# A nanobody interface on a Hymenobacter cupin

The nanobody covered a surface formed by the N-terminal tail, several β-strands and a nearby helix of its target, a cupin domain-containing protein from Hymenobacter. All structures were computed rather than measured, as was each judgement that a swap strengthened, weakened or preserved binding.

Target sequence: MDATFLVKVSEKDTEGRCVIFDTLRPEKVGPALHKHDNCDEWFQVLEGEFKFQAGEEIMRLKVGDTLLVPRGTAHAFVKTSEGAGRLIVMHQPAARMEEYFRTASKLKDQSVEGRRALAASYGTQFVGPALKPD

Starting nanobody: EVQLQASGGGLVQAGGSLRLSCAASRSDIINPGMGWYRQAPGKQRELVASISWNGNTKYPDSVKGRFAISRDNAENTVYLQMNSLKPEDTAVYYCNTRVSSREQFWGQGTQVTVSS

A model of the two together, with the target as the first chain:
């Protein structure tokens, strides 16, 4: 996971009702296709352009565009523009996603298996390949 | 606020080695990118090495092959191994952490002096 997260709204601030990150995306890579069993996820593009998949739909988002991914919907994204990109990401409810990212940050086993085992313990299932940029 | 504590500088003869370290912490930042910069008297601050959270590194040609950046993500610490030091490597070395496309935080510098 090669992304920086700035915690804008902690899950502790909201007693678990939501969490909001500002995430810096320096590379044209993104997470493999995955779903969250326990939270909805909302995105807004702050810098750059991104390709998203939500369910079977592929879409392109530019600065200002938003996307809601309801819980249980498989999704992935990748930056398609040059330079660093930025997204605002909200999880609602927070579903311990802040704890997940902080734990993943310190995980000794950074193999695919290790990262996926941790994700599964927080309600995230990987279900397909990462998106490629065009 | 970011707390950056750089150490490991000093005086060394040409051809020698030094290892710099810098611990960083800030409770609202997860997976920061880290880097080392240097500034010699009368010169602009320049990148020496950068490392992403996943370990991707970048170096300018002036130090490539002689310097190696690494990180310990469990300790939020970045290191710079400097080998085959030359007098022109004399500078104040700074570590930094980057939190957004527009926001970087700098530590206090550590002096590296390479004598001939």
């Amino acid at each position: 996971m090669d992304a920086t997260f700035l915690v804008k709204v902690s899950e502790k601030d909201t007693e678990g009702r939501c969490v909001i990150f500002d995430t810096l995306r320096p590379e044209k890579v993104g997470p493999a296709l995955h779903k969250h069993d326990n939270c909805d996820e909302w995105f807004q593009v702050l810098e750059g352009e991104f390709k998203f998949q939500a369910g079977e739909e592929i879409m392109r988002l530019k600065v200002g565009d938003t996307l809601l991914v309801p819980r249980g919907t498989a999704h992935a994204f990748v930056k398609t523009s040059e330079g660093a990109g930025r997204l605002i990401v909200m999880h609602q409810p927070a579903a311990r996603m802040e704890e997940y990212f902080r734990t993943a940050s310190k995980l000794k086993d950074q193999s695919v298996e290790g990262r996926r085992a941790l994700a599964a313990s927080y309600g995230t299932q990987f279900v397909g390949p990462a998106l490629k940029p065009d | 606020e970011v707390q950056l504590q750089a150490s490991g500088g000093g005086l060394v003869q040409a051809g020698g080695s030094l290892r710099l370290s810098c611990a960083a912490s800030r409770s609202d930042i997860i997976n920061p990118g880290m880097g080392w910069y240097r500034q010699a008297p009368g010169k602009q601050r320049e990148l020496v090495a950068s490392i992403s959270w996943n370990g991707n590194t970048k170096y300018p040609d002036s130090v490539k092959g002689r310097f190696a950046i690494s990180r310990d993500n469990a300790e939020n610490t970045v290191y710079l191994q400097m080998n085959s030091l030359k007098p022109e490597d004399t500078a104040v070395y700074y570590c930094n952490t980057r939190v957004s496309s527009r926001e970087q935080f700098w530590g206090q510098g550590t002096q590296v002096t390479v004598s001939s």

Residues were numbered sequentially along each chain, without an antibody numbering scheme. Each design was built on and compared with the best so far, termed the baseline.

## CDR1 and CDR3 at the N-terminal strand

Once I29T and V99I were in the sequence, predicted affinity was about unchanged, and the starting design remained the baseline. In CDR1, threonine grazed target Thr4, Phe5 and Leu6 just as isoleucine had. In CDR3, Ile99 brushed target Leu24 as well as Thr4. Such marginal contacts probably left little to gain or lose.

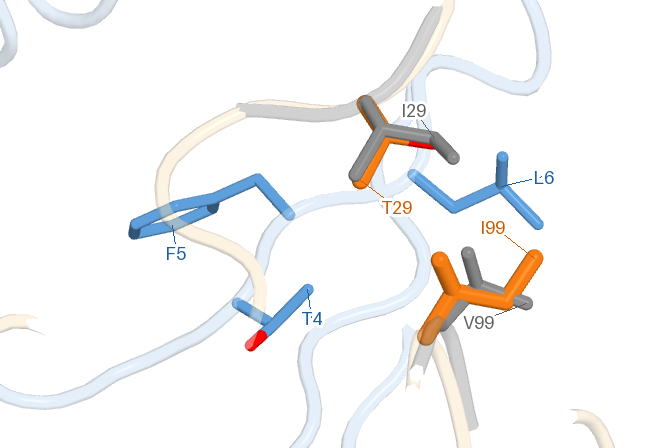
I29T and V99I beside target Thr4, Phe5 and Leu6, with old side chains gray, new ones orange and target residues blue. These views use one predicted model apiece and draw its polar contacts as dashes; a bond that most other predictions lack is treated as absent in the text.

The swaps D28I and N56H seemed unfavorable to predicted binding and were dropped. Binder Asp28 had rested against target Leu6 and formed a backbone hydrogen bond with Val7, whereas binder Asn56 had only skimmed target Asp2. The variant could not be placed reliably, and neither swap could be blamed alone.

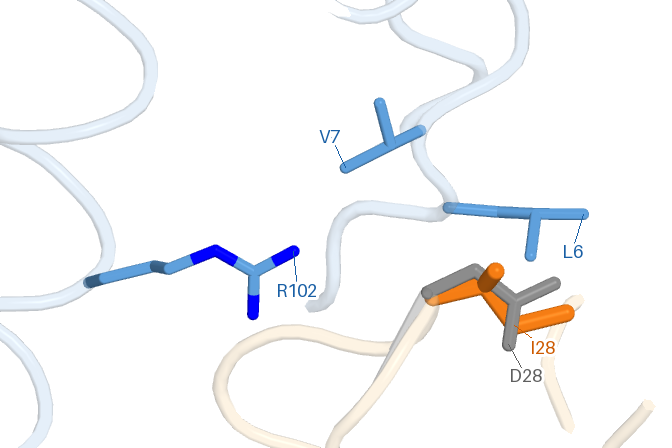
D28I near target Leu6, Val7 and Arg102.

Together, I29V and V99N made predicted binding stronger and entered the baseline. Val29 kept the light contacts of isoleucine, while Asn99 settled against target Leu6, where valine had only grazed Thr4. Neighbouring binder Ser100 gained packing and hydrogen bonds with target Asp22, reaching both side chain and backbone. This may have outweighed the hydrogen bonds lost from binder Ser52 and Ser101 to target Asp2 and Glu47, respectively.

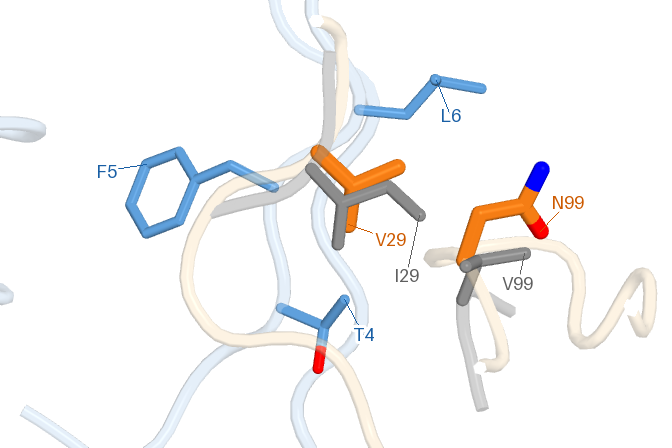
I29V and V99N beside target Thr4, Phe5 and Leu6.

With I30S and N99L in place, the binder was predicted to fall far below the baseline, and no dependable pose emerged. Binder Ile30 had paired its backbone with target Phe5 and nestled against Phe5, Phe101 and Arg102. A small, polar serine would probably fill this largely hydrophobic site poorly, although replacing Asn99 may also have mattered.

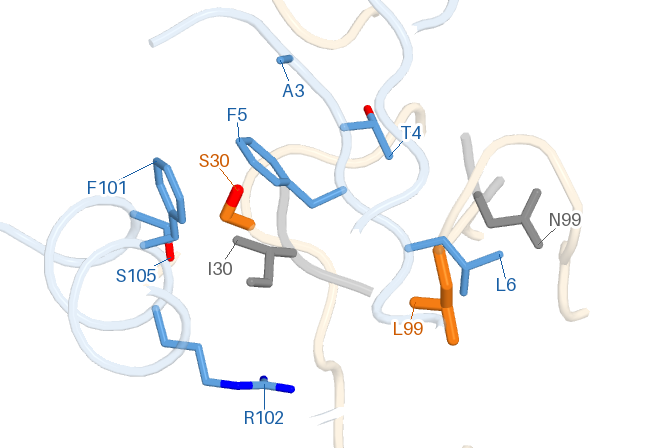
I30S and N99L laid onto the earlier pose, near target Phe5, Leu6 and Phe101.

## The strand surface and the adjoining helix

Computed affinity following N99R and S100T turned out lower. Arg99 only brushed target Thr4 and Leu6, losing the packing of asparagine. Binder Ser100 had lain against target Thr4, Asp22, Thr23 and Leu24, but Thr100 merely grazed Leu6 and lacked the Asp22 hydrogen bonds. The bulkier pair may have unseated CDR3.

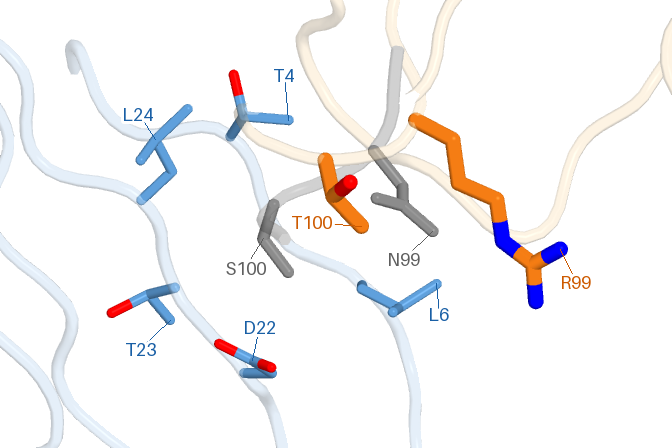
N99R and S100T near target Leu6, Asp22 and Leu24.

The verdict on V29F with N99Y was diminished predicted affinity. Aromatic rings replaced the lightly engaged binder Val29 and the Asn99 that had rested on target Leu6. Crowding was a plausible cause, but the variant's position was too uncertain to show it.

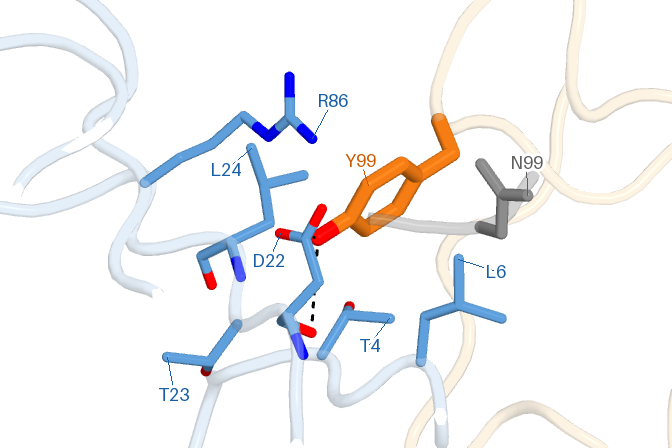
N99Y near target Thr4, Leu6 and Asp22.

Once I30D was introduced, expected affinity was far lower. The model found no reliable arrangement, but this lone swap isolated the importance of binder Ile30. Burying a carboxylate beside target Phe5 and Phe101 was presumably too costly, even with the target's positive Arg102 nearby.

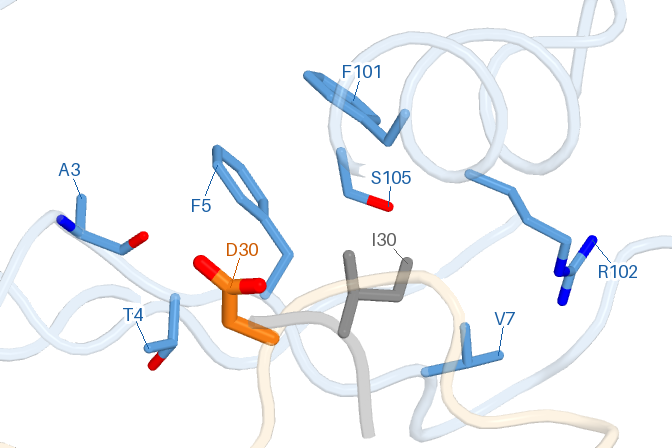
I30D among target Phe5, Phe101 and Arg102.

Placed in the baseline, V29P and W53F seemed detrimental to modelled binding. Pro29 sat more closely against target Thr4 than valine had, and Phe53 preserved tryptophan's contact with target Ser105. Binder Asp28 gained a salt bridge to target Arg102 but lost its backbone hydrogen bond with Val7, suggesting that the adjacent proline had distorted CDR1.

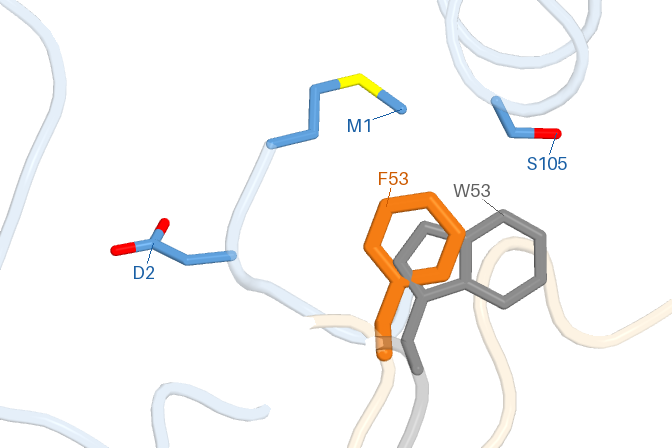
W53F beside target Met1, Asp2 and Ser105.

I30P made predicted binding far weaker and left the pose unresolved. Proline lacks an amide hydrogen and restricts the backbone, so it probably compromised both the pairing with target Phe5 and the hydrophobic packing that isoleucine had supplied.

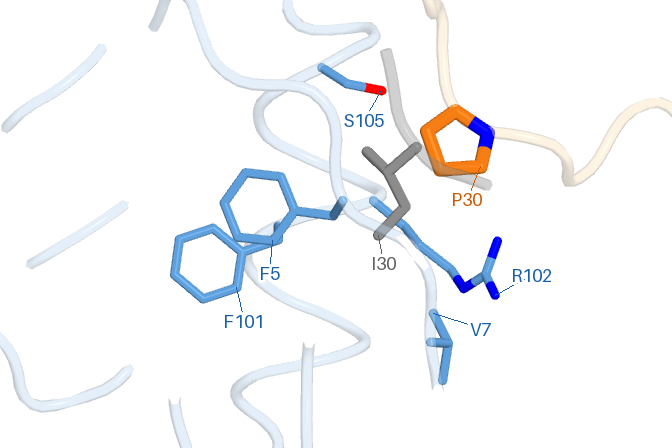
I30P laid onto the earlier pose, near target Phe5, Phe101 and Arg102.

With D28Y and V29L in place, the modelled binder appeared to underperform the baseline by a wide margin. The original residues had run along the target strand from Thr4 to Val7. Larger side chains may have disturbed that fit, though no trustworthy structure was available to confirm it.

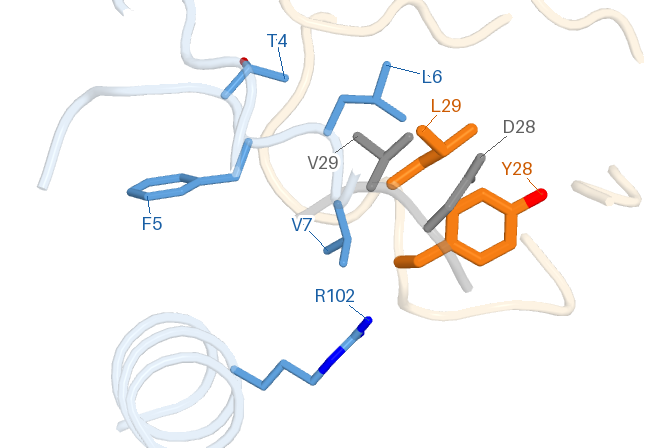
D28Y and V29L laid onto the earlier pose, along target Thr4 to Val7.

Predicted affinity following D28P and S100N came out lower, with no clear placement for the binder. The swaps altered both the residue paired with target Val7 and the serine bonded to target Asp22, so either could have been responsible.

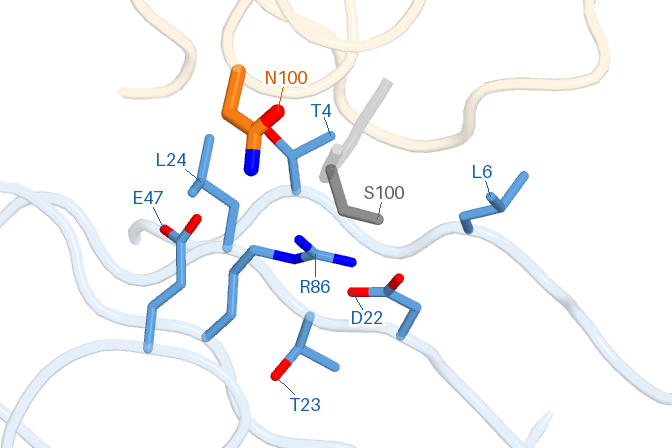
S100N laid onto the earlier pose, near target Asp22, Thr23 and Leu24.

For S101R, the result was improved predicted affinity, and this design became the baseline. Binder Ser101 had only skimmed target Asp22 and Arg86, whereas arginine lay against Leu6. Packing by its long side chain apparently outweighed any repulsion from the like-charged target Arg86.

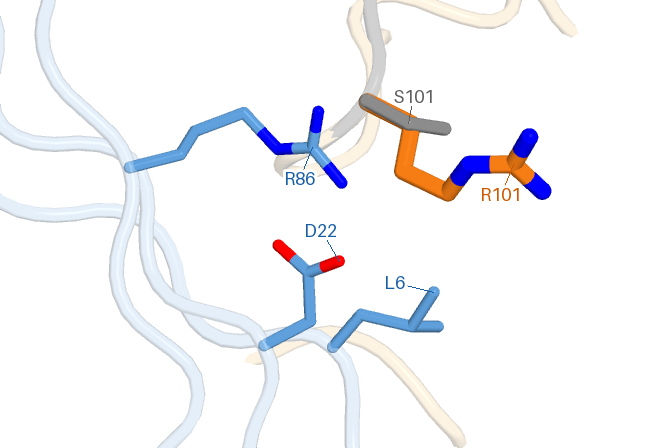
S101R beside target Leu6, Asp22 and Arg86.

## The N-terminal tail and surrounding contacts

Once G33P and S52T were in the sequence, predicted affinity was far higher, and both joined the baseline. In CDR2, Thr52 packed against and hydrogen-bonded to target Asp2, which serine had scarcely reached. Pro33, like glycine, only grazed target Thr4 but may have stiffened CDR1. Framework Ala74 gained contact with target Lys108, while binder Ile30 lost packing against target Val7 and binder Asn31 lost its hydrogen bond to target Ala3. The swaps' separate contributions remained unknown.

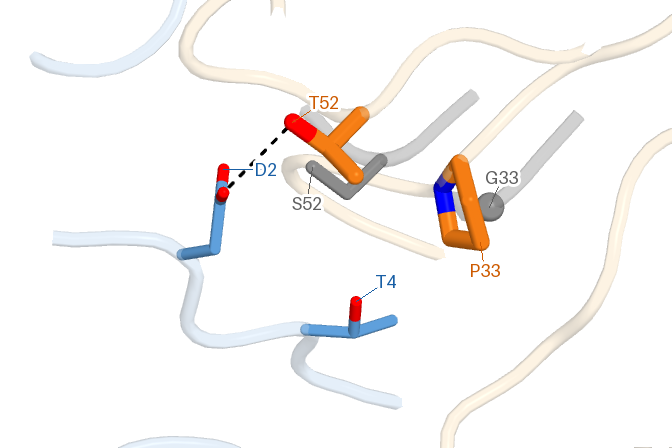
G33P and S52T near target Asp2 and Thr4.

N31D and R101Y seemed strongly unfavorable to computed binding. Asp31 kept asparagine's hydrogen bonds to target Thr4 and Ser105 and also engaged Met1. Tyr101 exchanged packing against target Leu6 for hydrogen bonds to Lys8 and Asp22 and packing against Asp22 and Arg86. However, binder Ser100 lost its hold on target Thr4 and the Asp22 backbone, and binder Ala74 its packing against target Lys108. The new contacts may have displaced better ones.

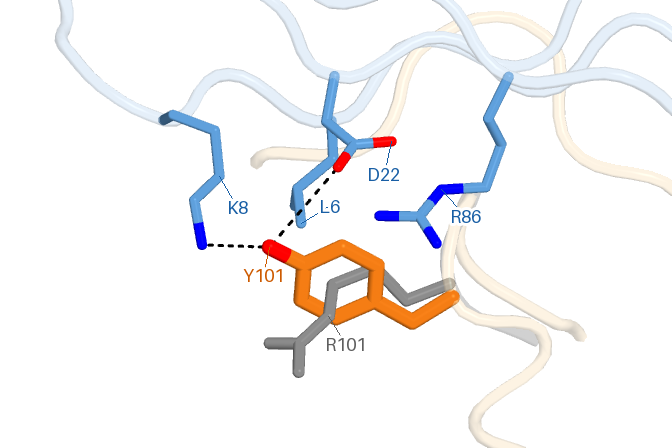
R101Y among target Leu6, Lys8, Asp22 and Arg86.

I30V with N31D made modelled binding far weaker, without yielding a credible pose. Valine may have underfilled the site by target Phe5 and Phe101. Yet both designs carrying N31D fared badly, so the added negative charge was also a candidate.

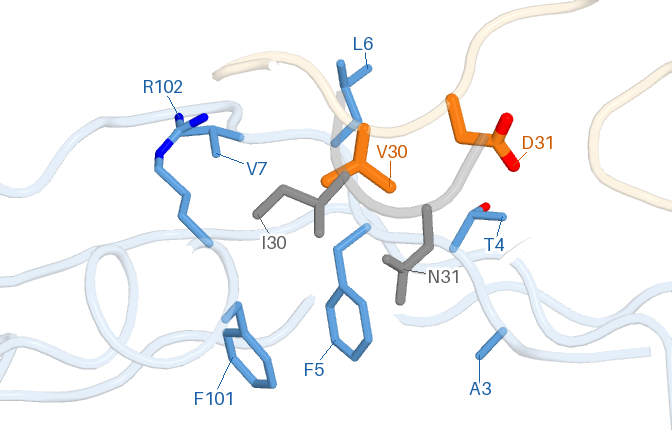
I30V and N31D near target Thr4, Phe5 and Phe101.

With S27Y in place, the binder appeared to match the baseline in predicted affinity, and serine was retained. Both residues hydrogen-bonded to target Arg102 through their backbone, which probably explained why the side chain mattered little.

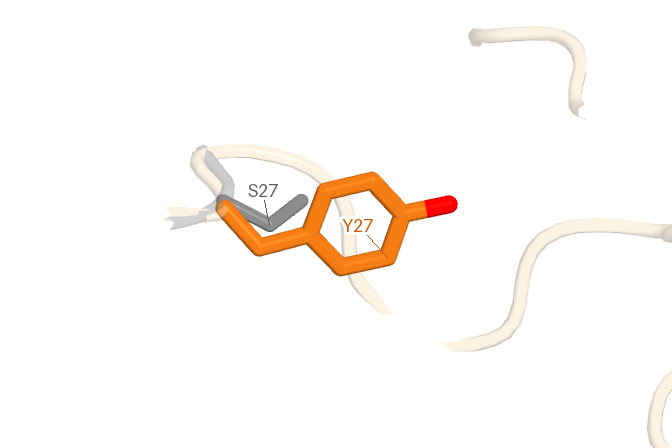
S27Y, with no target residue close enough to be drawn.

Expected affinity following D28Y and N54H turned out far lower. Tyr28 kept the backbone pairing with target Val7 but lost the packing against Leu6. His54 still touched target Asp2 but gave up asparagine's backbone hydrogen bond to it and the contact with Met1. Binder Asn31 also lost its bond to target Ser105, and binder Ser100 its packing against target Thr4, suggesting a general loosening.

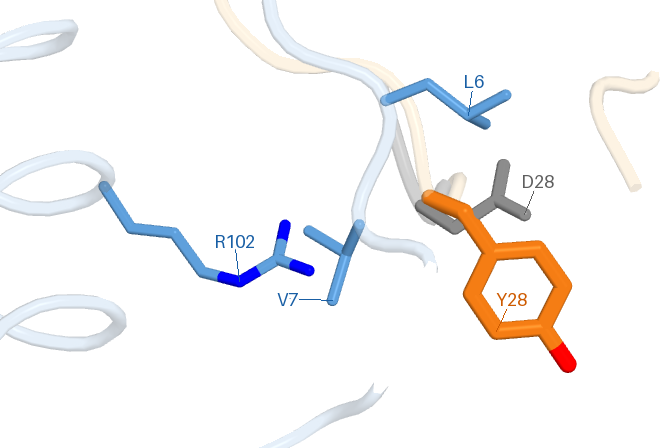
D28Y near target Leu6, Val7 and Arg102.

## The interface as a whole

The best design carried I29V, G33P, S52T, V99N and S101R. It was predicted to bind far better than the starting nanobody, and its interface was modelled with confidence.

Final nanobody: EVQLQASGGGLVQAGGSLRLSCAASRSDVINPPMGWYRQAPGKQRELVASITWNGNTKYPDSVKGRFAISRDNAENTVYLQMNSLKPEDTAVYYCNTRNSRREQFWGQGTQVTVSS

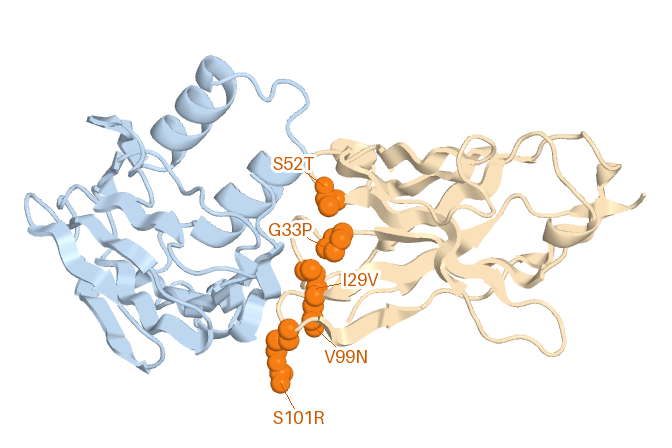
The final complex, with the target pale blue, the binder pale orange and side chains that differ from the start as orange spheres.

The predictions favored a CDR1 that paired its backbone with the target's N-terminal strand through Asp28 and Ile30, set the hydrophobic isoleucine against target Phe5 and Phe101, and offered a neutral Asn31 to target Ser105. In CDR2, they favored Thr52, introduced alongside Pro33, with the backbones of Trp53 and Asn54 also holding target Asp2. CDR3 did best with Asn99 and the long Arg101 against target Leu6 and the small hydroxyl side chain of Ser100 at target Asp22. The binder's own Arg102, never varied, formed a salt bridge with target Glu47.

Binder position 27 tolerated tyrosine, and position 29 accepted β-branched residues. The clearest thing to avoid was replacing Ile30, particularly with aspartate or proline. Designs that replaced Asp28, enlarged Ser100 or put aspartate at position 31 were also disfavored, although those swaps were only ever tested alongside others.